# Side-chain replacements in a nanobody against TerB

The starting design is a 113-residue nanobody that sits against the helices and an N-terminal loop of the tellurite resistance protein TerB from Myxococcota. Every structure and binding change described here is computed by a model, not measured. Residues are numbered sequentially along each chain, without an antibody numbering scheme.

Target sequence: MDRRRSIHVMANNNDSGLRPQEVEVFARGLWYLATIDGEAEAREQALIREFLDEANSDLKWEEVTRGDFAPIEAATVLETTFLRRIFMKVAVALVHADGVYTDNERTAIGEFADVFGMSNADFGVIEQEGKRVGLATE

Starting nanobody: QVQLVESGGGLVQPGRSLRLSCAASGYTIRGSIMAWYRQAPGKQRELVASIFFFGFTEYADSVKGRFTISRDNGKNTVYLQMNSLKPEDTAVYYCNVGDGEYWGQGTQVTVSS

CDR2 supplies most of the initial contact. The binder's Phe52, Phe53, Phe54 and Phe56 cover a largely hydrophobic surface that includes the target's Leu18, Phe51, Ile86, Val90 and Val133, while its Ile33 and Ser50 lie against the target's Phe82. Alongside, the binder's Glu58 forms salt bridges with the target's Arg85 and Lys89, and Thr57 makes a backbone hydrogen bond to that same lysine.

Each trial modifies the template, meaning the best design so far, and is compared with it.

## Trial 1: D99R

The replacement D99R, in CDR3, is predicted to improve binding. The binder's Asp99 has no lasting contact, whereas arginine forms a salt bridge with the target's Glu22, hydrogen-bonds to the backbone of Gly17 and rests against Leu83. A long, positive side chain seems to suit a site that combines an acid with nonpolar surface. D99R enters the template.

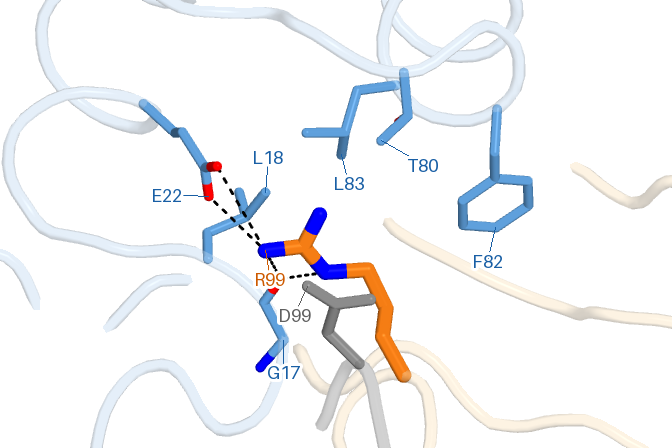
D99R beside the target's Gly17, Glu22 and Leu83, with the old side chain gray, the new one orange and target residues blue. Only one of the repeated predictions is pictured each time, with dashes for its possible hydrogen bonds; only those that persist from model to model count as bonds in the text.

## Trial 2: F54V and Y102D

With F54V in CDR2 and Y102D in CDR3, the design scores below the template. Valine keeps the target's Glu50 and Phe51 and gains Leu135 and a backbone hydrogen bond to Glu54, but gives up Val90. Aspartate loses the tyrosine's contact with the target's Ala11. The binder moves, breaking its Thr57 hydrogen bond, and either replacement could be responsible.

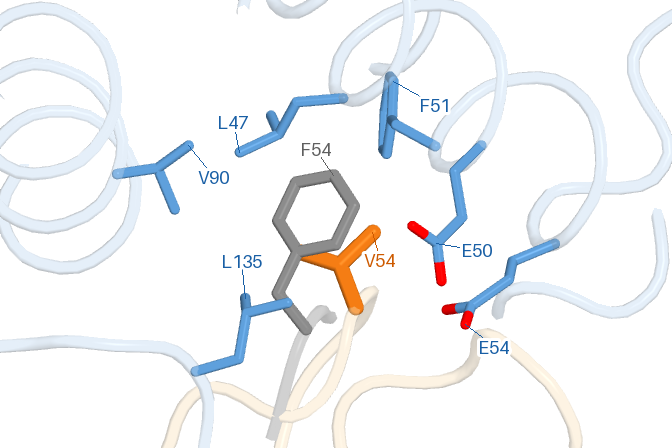
F54V among the target's Glu50, Phe51, Glu54, Val90 and Leu135.

## Trial 3: S32D and S50L

Combining S32D in CDR1 with S50L in CDR2 is predicted to impair binding. Aspartate loses the serine's light touch on the target's Ser16, and leucine only grazes Ile86 where Ser50 lay against Phe82. The repositioned binder gains hydrogen bonds through Tyr37, but its Ile33 also leaves the target's Phe82. Uncovering that ring may be part of the cost.

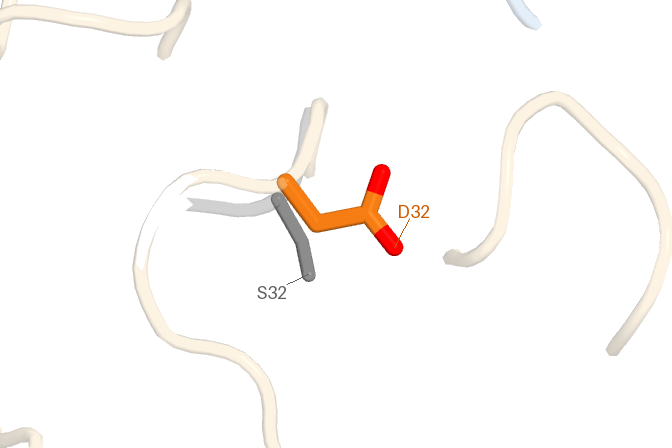
S32D, with the old binder laid onto the new pose and no target residue close enough to draw.

## Trial 4: Y27Q and T57D

Y27Q in CDR1 and T57D in CDR2 together score below the template. Glutamine drops the tyrosine's faint contacts with the target's Asn13 and Ser16. Aspartate might be expected to pair with the target's Lys89, yet in the altered pose it hardly reaches it, and the backbone hydrogen bond disappears.

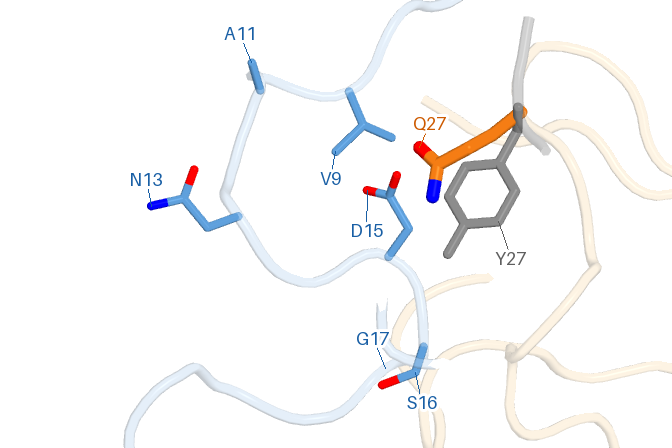
Y27Q near the target's Asn13, Asp15 and Ser16.

## Trial 5: G31Y and E101I

Predicted binding is essentially unchanged by G31Y in CDR1 with E101I in CDR3. Tyrosine leans on the target's Glu54, which glycine only skimmed, and isoleucine trades a marginal contact with Ala11 for one with Gly17. The added packing brings no net benefit, so the template stays.

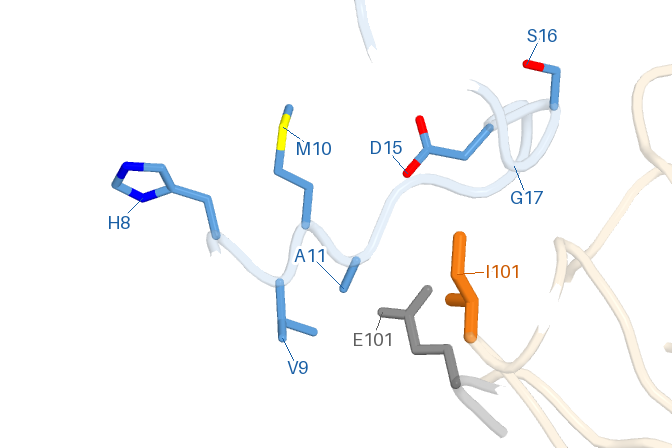
E101I near the target's Ala11, Asp15 and Gly17.

## Trial 6: G98L and Y102L

The CDR3 pair G98L and Y102L scores about level with the template and is not kept. The binder's Leu98 reaches the target's Phe82, while Leu102 gives up Ala11 and just brushes Ile7. As the binder resettles, its Phe54 leaves the target's Val90 and its Arg99 leaves Leu83, so gains and losses may cancel.

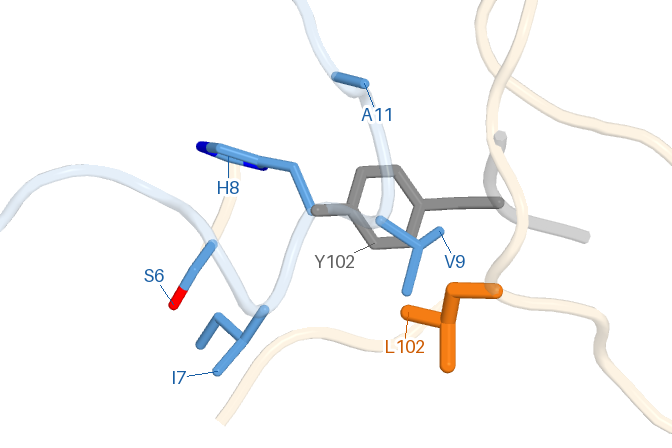
Y102L near the target's Ile7 and Ala11.

## Trial 7: F53L and Y102L

Pairing F53L in CDR2 with Y102L is predicted to impair binding. The binder's Leu53 keeps the target's Phe51, Glu54 and Ala55 but no longer reaches Leu18, and Leu102 swaps Ala11 for a glancing contact with Met10. Since Y102L was tolerated in trial 6, losing the ring at 53 is the likelier cause, though neither is tested alone.

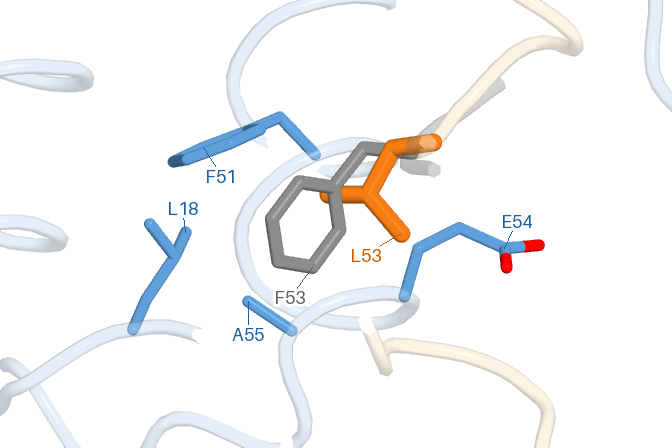
F53L with the target's Leu18, Phe51, Glu54 and Ala55.

## Trial 8: I33D and F56W

I33D in CDR1 with F56W in CDR2 scores far below the template. The model cannot place this binder reliably, so there are no new contacts to interpret. Previously Ile33 lay against the target's Phe82, and Phe56 against Lys89, Val90, Ala93 and Val133. A charge beside Phe82 and extra bulk at 56 are both plausible liabilities.

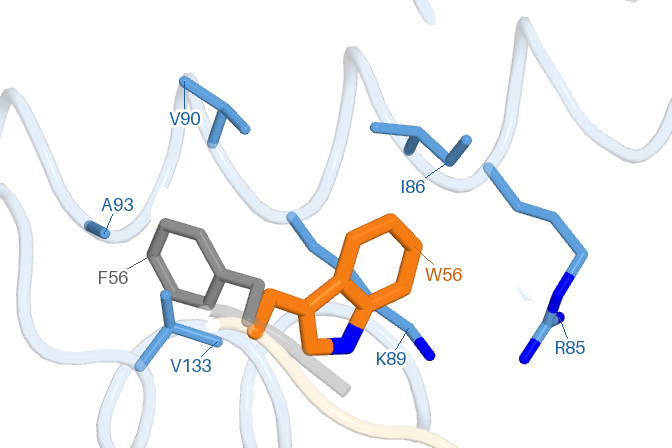
F56W with the target's Lys89, Val90, Ala93 and Val133.

## Trial 9: Y27L and F56W

F56W, now with Y27L in CDR1, is predicted to impair binding. Tryptophan retains the phenylalanine's partners and adds the target's Leu135, while leucine keeps only a slight touch on Ser16. The binder shifts and loses its Thr57 hydrogen bond, perhaps to accommodate the larger ring. This milder loss suggests that I33D contributed to the severity of trial 8.

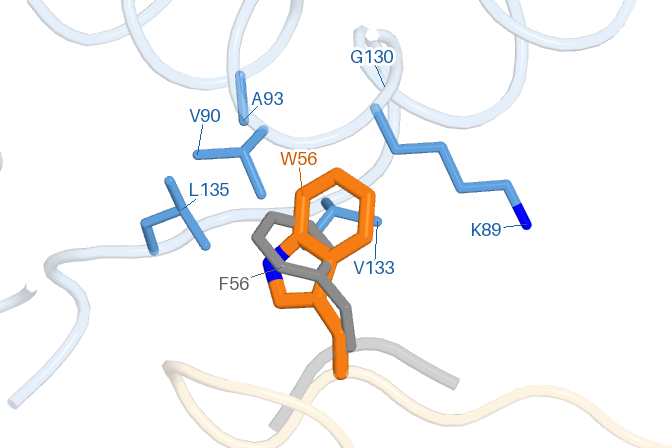
F56W among the target's Lys89, Val90, Val133 and Leu135.

## Trial 10: G26T and E101K

G26T in CDR1 and E101K in CDR3 score above the template, and both are carried forward. The binder's position 26 has no persistent contact before or after. Glu101 only skimmed the target's Ala11, but in the adjusted pose lysine lies along Asp15 and forms a salt bridge with it. That pairing probably explains the gain, although a contribution from threonine cannot be excluded.

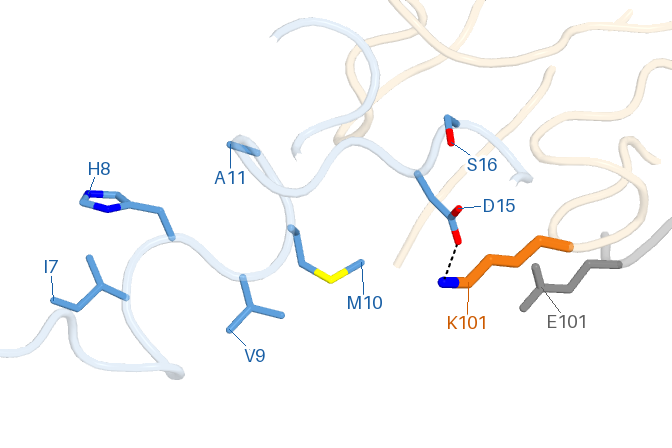
E101K near the target's Ala11, Asp15 and Ser16.

## Trial 11: T57Y

On its own, T57Y in CDR2 is predicted to impair binding. The backbone hydrogen bond to the target's Lys89 gives way to a weak touch, and the binder's Phe54 loses the target's Glu54. Aspartate at 57 also lost this bond, suggesting that threonine helps hold the local geometry it needs.

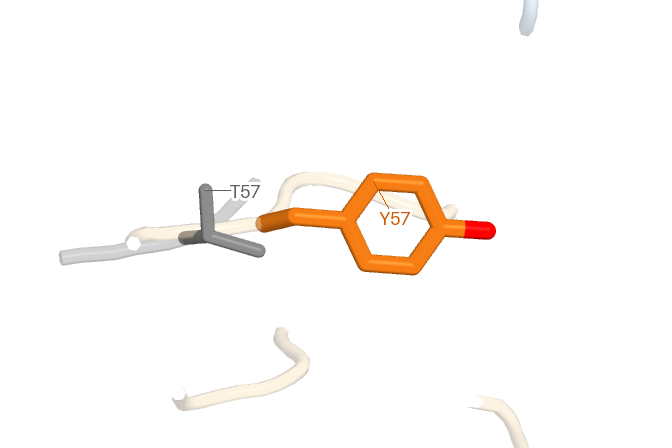
T57Y, with no target residue close enough to draw.

## Trial 12: F54L and F56I

The CDR2 replacements F54L and F56I are predicted to improve binding, and both join the template. Leucine gives up the ring's extensive packing and only grazes the target's Leu47, Ala93, Val133 and Thr137. Isoleucine keeps Lys89 and Val133 while exchanging Val90 for Ile86.

The binder also reseats, bringing its Phe52 onto the target's Phe51, its Phe53 onto Glu50, and its framework Leu47 onto Phe82. Trimming the rings may let their neighbours fit better, but the credit belongs to the pair.

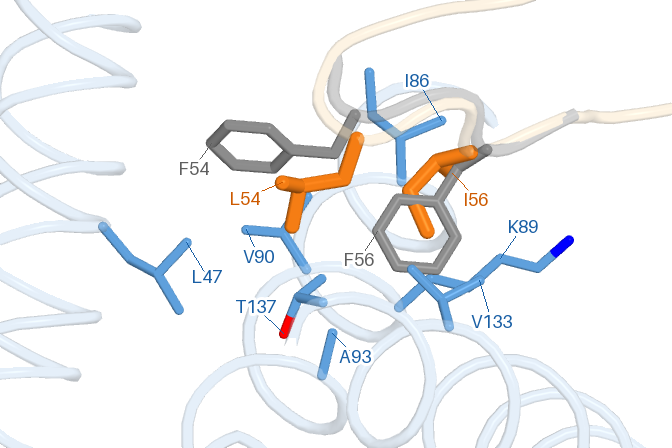
F54L and F56I with the target's Leu47, Ile86, Lys89, Val133 and Thr137.

## Trial 13: E58D

E58D, in CDR2, makes little predicted difference and is not adopted. The shorter acid preserves the salt bridges with the target's Arg85 and Lys89. It rests on Ile86 instead of Phe82 and Arg85, and comes near the like-charged Glu129. Charge appears to matter more than length here.

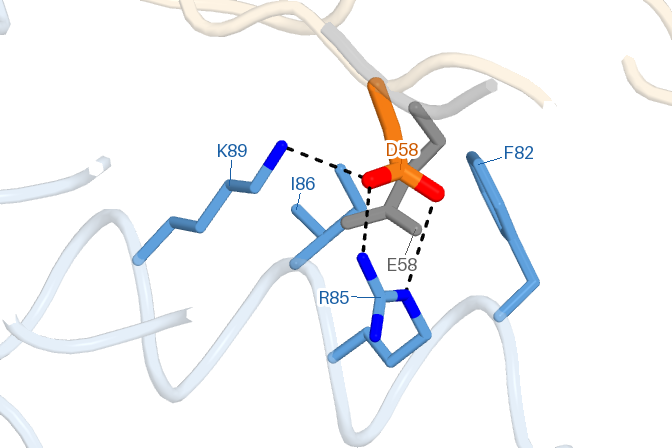
E58D with the target's Phe82, Arg85, Ile86 and Lys89.

## Trial 14: F53A

Making F53A alone in CDR2 is predicted to impair binding sharply. Alanine still meets the target's Phe51 and Glu54 but cannot span to Glu50 and Val90, and the displaced binder's Ile56 leaves the target's Ile86. Together with the leucine result, this points to the ring at 53 as an anchor.

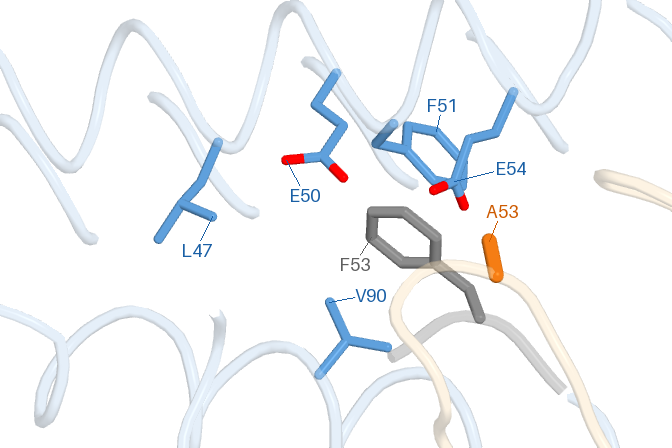
F53A with the target's Glu50, Phe51, Glu54 and Val90.

## Trial 15: Y27D and F52Y

A design with Y27D in CDR1 and F52Y in CDR2 falls far below the template. The binder's Tyr27 had come to rest on the target's Asp15; aspartate loses that contact and may be repelled. Tyr52 keeps the target's Ile86 but exchanges Leu18 and Phe51 for Phe82, which the binder's Leu47 and Ser50 now leave. The hydroxyl may fit poorly in this hydrophobic site, though the two effects cannot be separated.

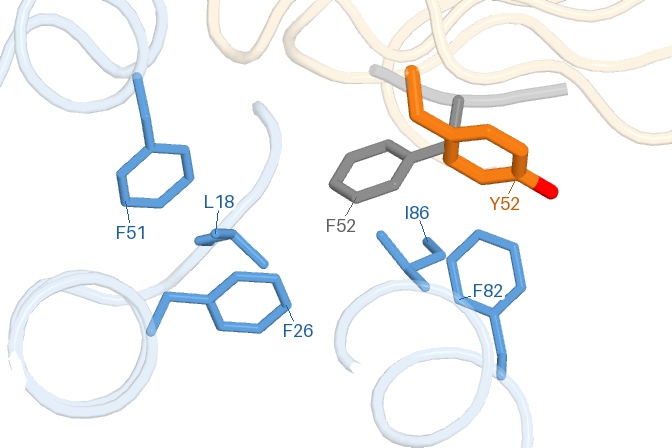
F52Y among the target's Leu18, Phe51, Phe82 and Ile86.

## Trial 16: L54G and R99F

L54G in CDR2 with R99F in CDR3 is predicted to impair binding greatly. Glycine replaces the leucine's light contacts with faint ones to the target's Glu54 and Leu135. Phenylalanine covers the target's Leu18, Phe82 and Leu83 but cannot supply the Glu22 salt bridge or Gly17 hydrogen bond. Given trial 1, those polar losses probably matter, and glycine may also loosen CDR2.

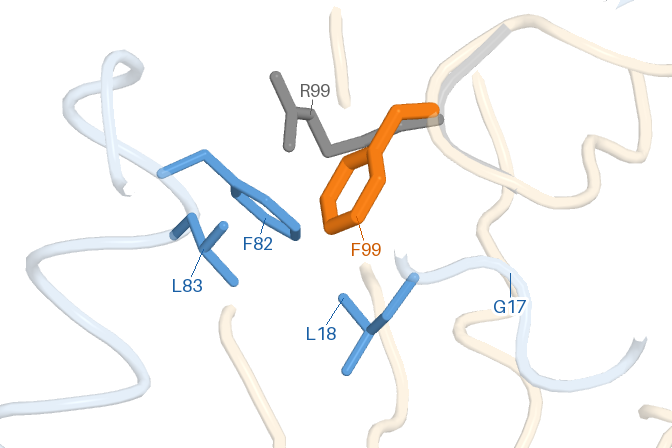
R99F by the target's Gly17, Leu18, Phe82 and Leu83, with the old binder laid onto the new pose.

## Trial 17: Y102P

Y102P, in CDR3, scores far below the template. The binder's Tyr102 only brushes the target's Asp15, so losing that contact hardly explains the drop. The binder moves, and its Ile33 loses a backbone hydrogen bond with the target's Ser16, while its Leu47 and Phe52 leave Phe82 and Phe51. Leucine was tolerated here in trial 6, so proline's backbone constraint is a plausible cause.

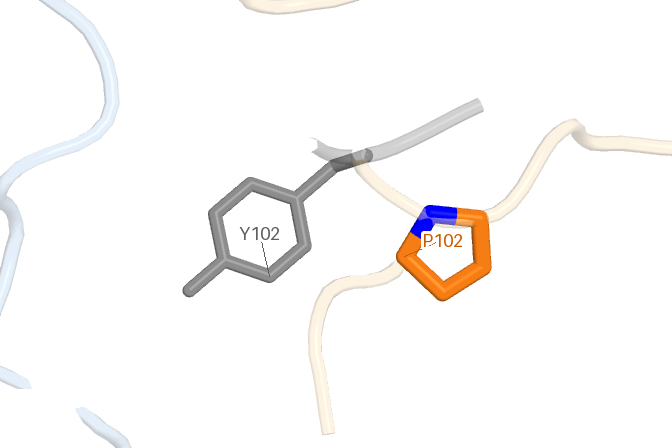
Y102P, with the old binder laid onto the new pose and no target residue close enough to draw.

## The final design

The best design is the template from trial 12, carrying G26T, F54L, F56I, D99R and E101K. It scores far above the start, and its interface is predicted with confidence.

Final sequence: QVQLVESGGGLVQPGRSLRLSCAASTYTIRGSIMAWYRQAPGKQRELVASIFFLGITEYADSVKGRFTISRDNGKNTVYLQMNSLKPEDTAVYYCNVGRGKYWGQGTQVTVSS

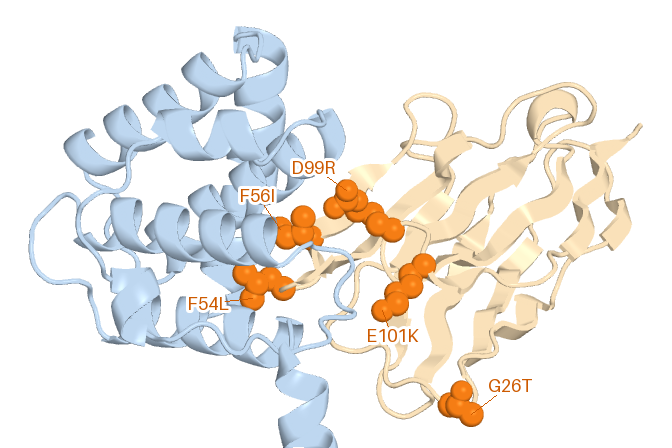
The final complex, with the target pale blue, the binder pale orange and side chains that differ from the start as orange spheres.

## What TerB wants from a binder

The predictions favor a hydrophobic centre with well-matched side-chain sizes. The binder's Phe53 spans the target's Glu50, Phe51, Glu54 and Val90, and its Phe52 meets Leu18, Phe51 and Ile86. Leucine at 54 with isoleucine at 56 is preferred to the original rings. The binder's Ile33, Leu47 and Ser50 cover the target's Phe82.

Around that centre, the model favors complementary charges: arginine at 99 for the target's Glu22, lysine at 101 for Asp15, and either acid at 58 for Arg85 and Lys89. The binder's Thr57 and Ile33 add backbone hydrogen bonds to the target's Lys89 and Ser16.

The clearest replacements to avoid are alanine at 53, tyrosine at 57 and proline at 102. Paired trials also argue, less directly, against acids at 33 or 57, tyrosine at 52, tryptophan at 56, very small residues at 54, and giving up Tyr27 or Arg99. Added contact does not by itself improve predicted binding, particularly when existing interactions are lost to make room.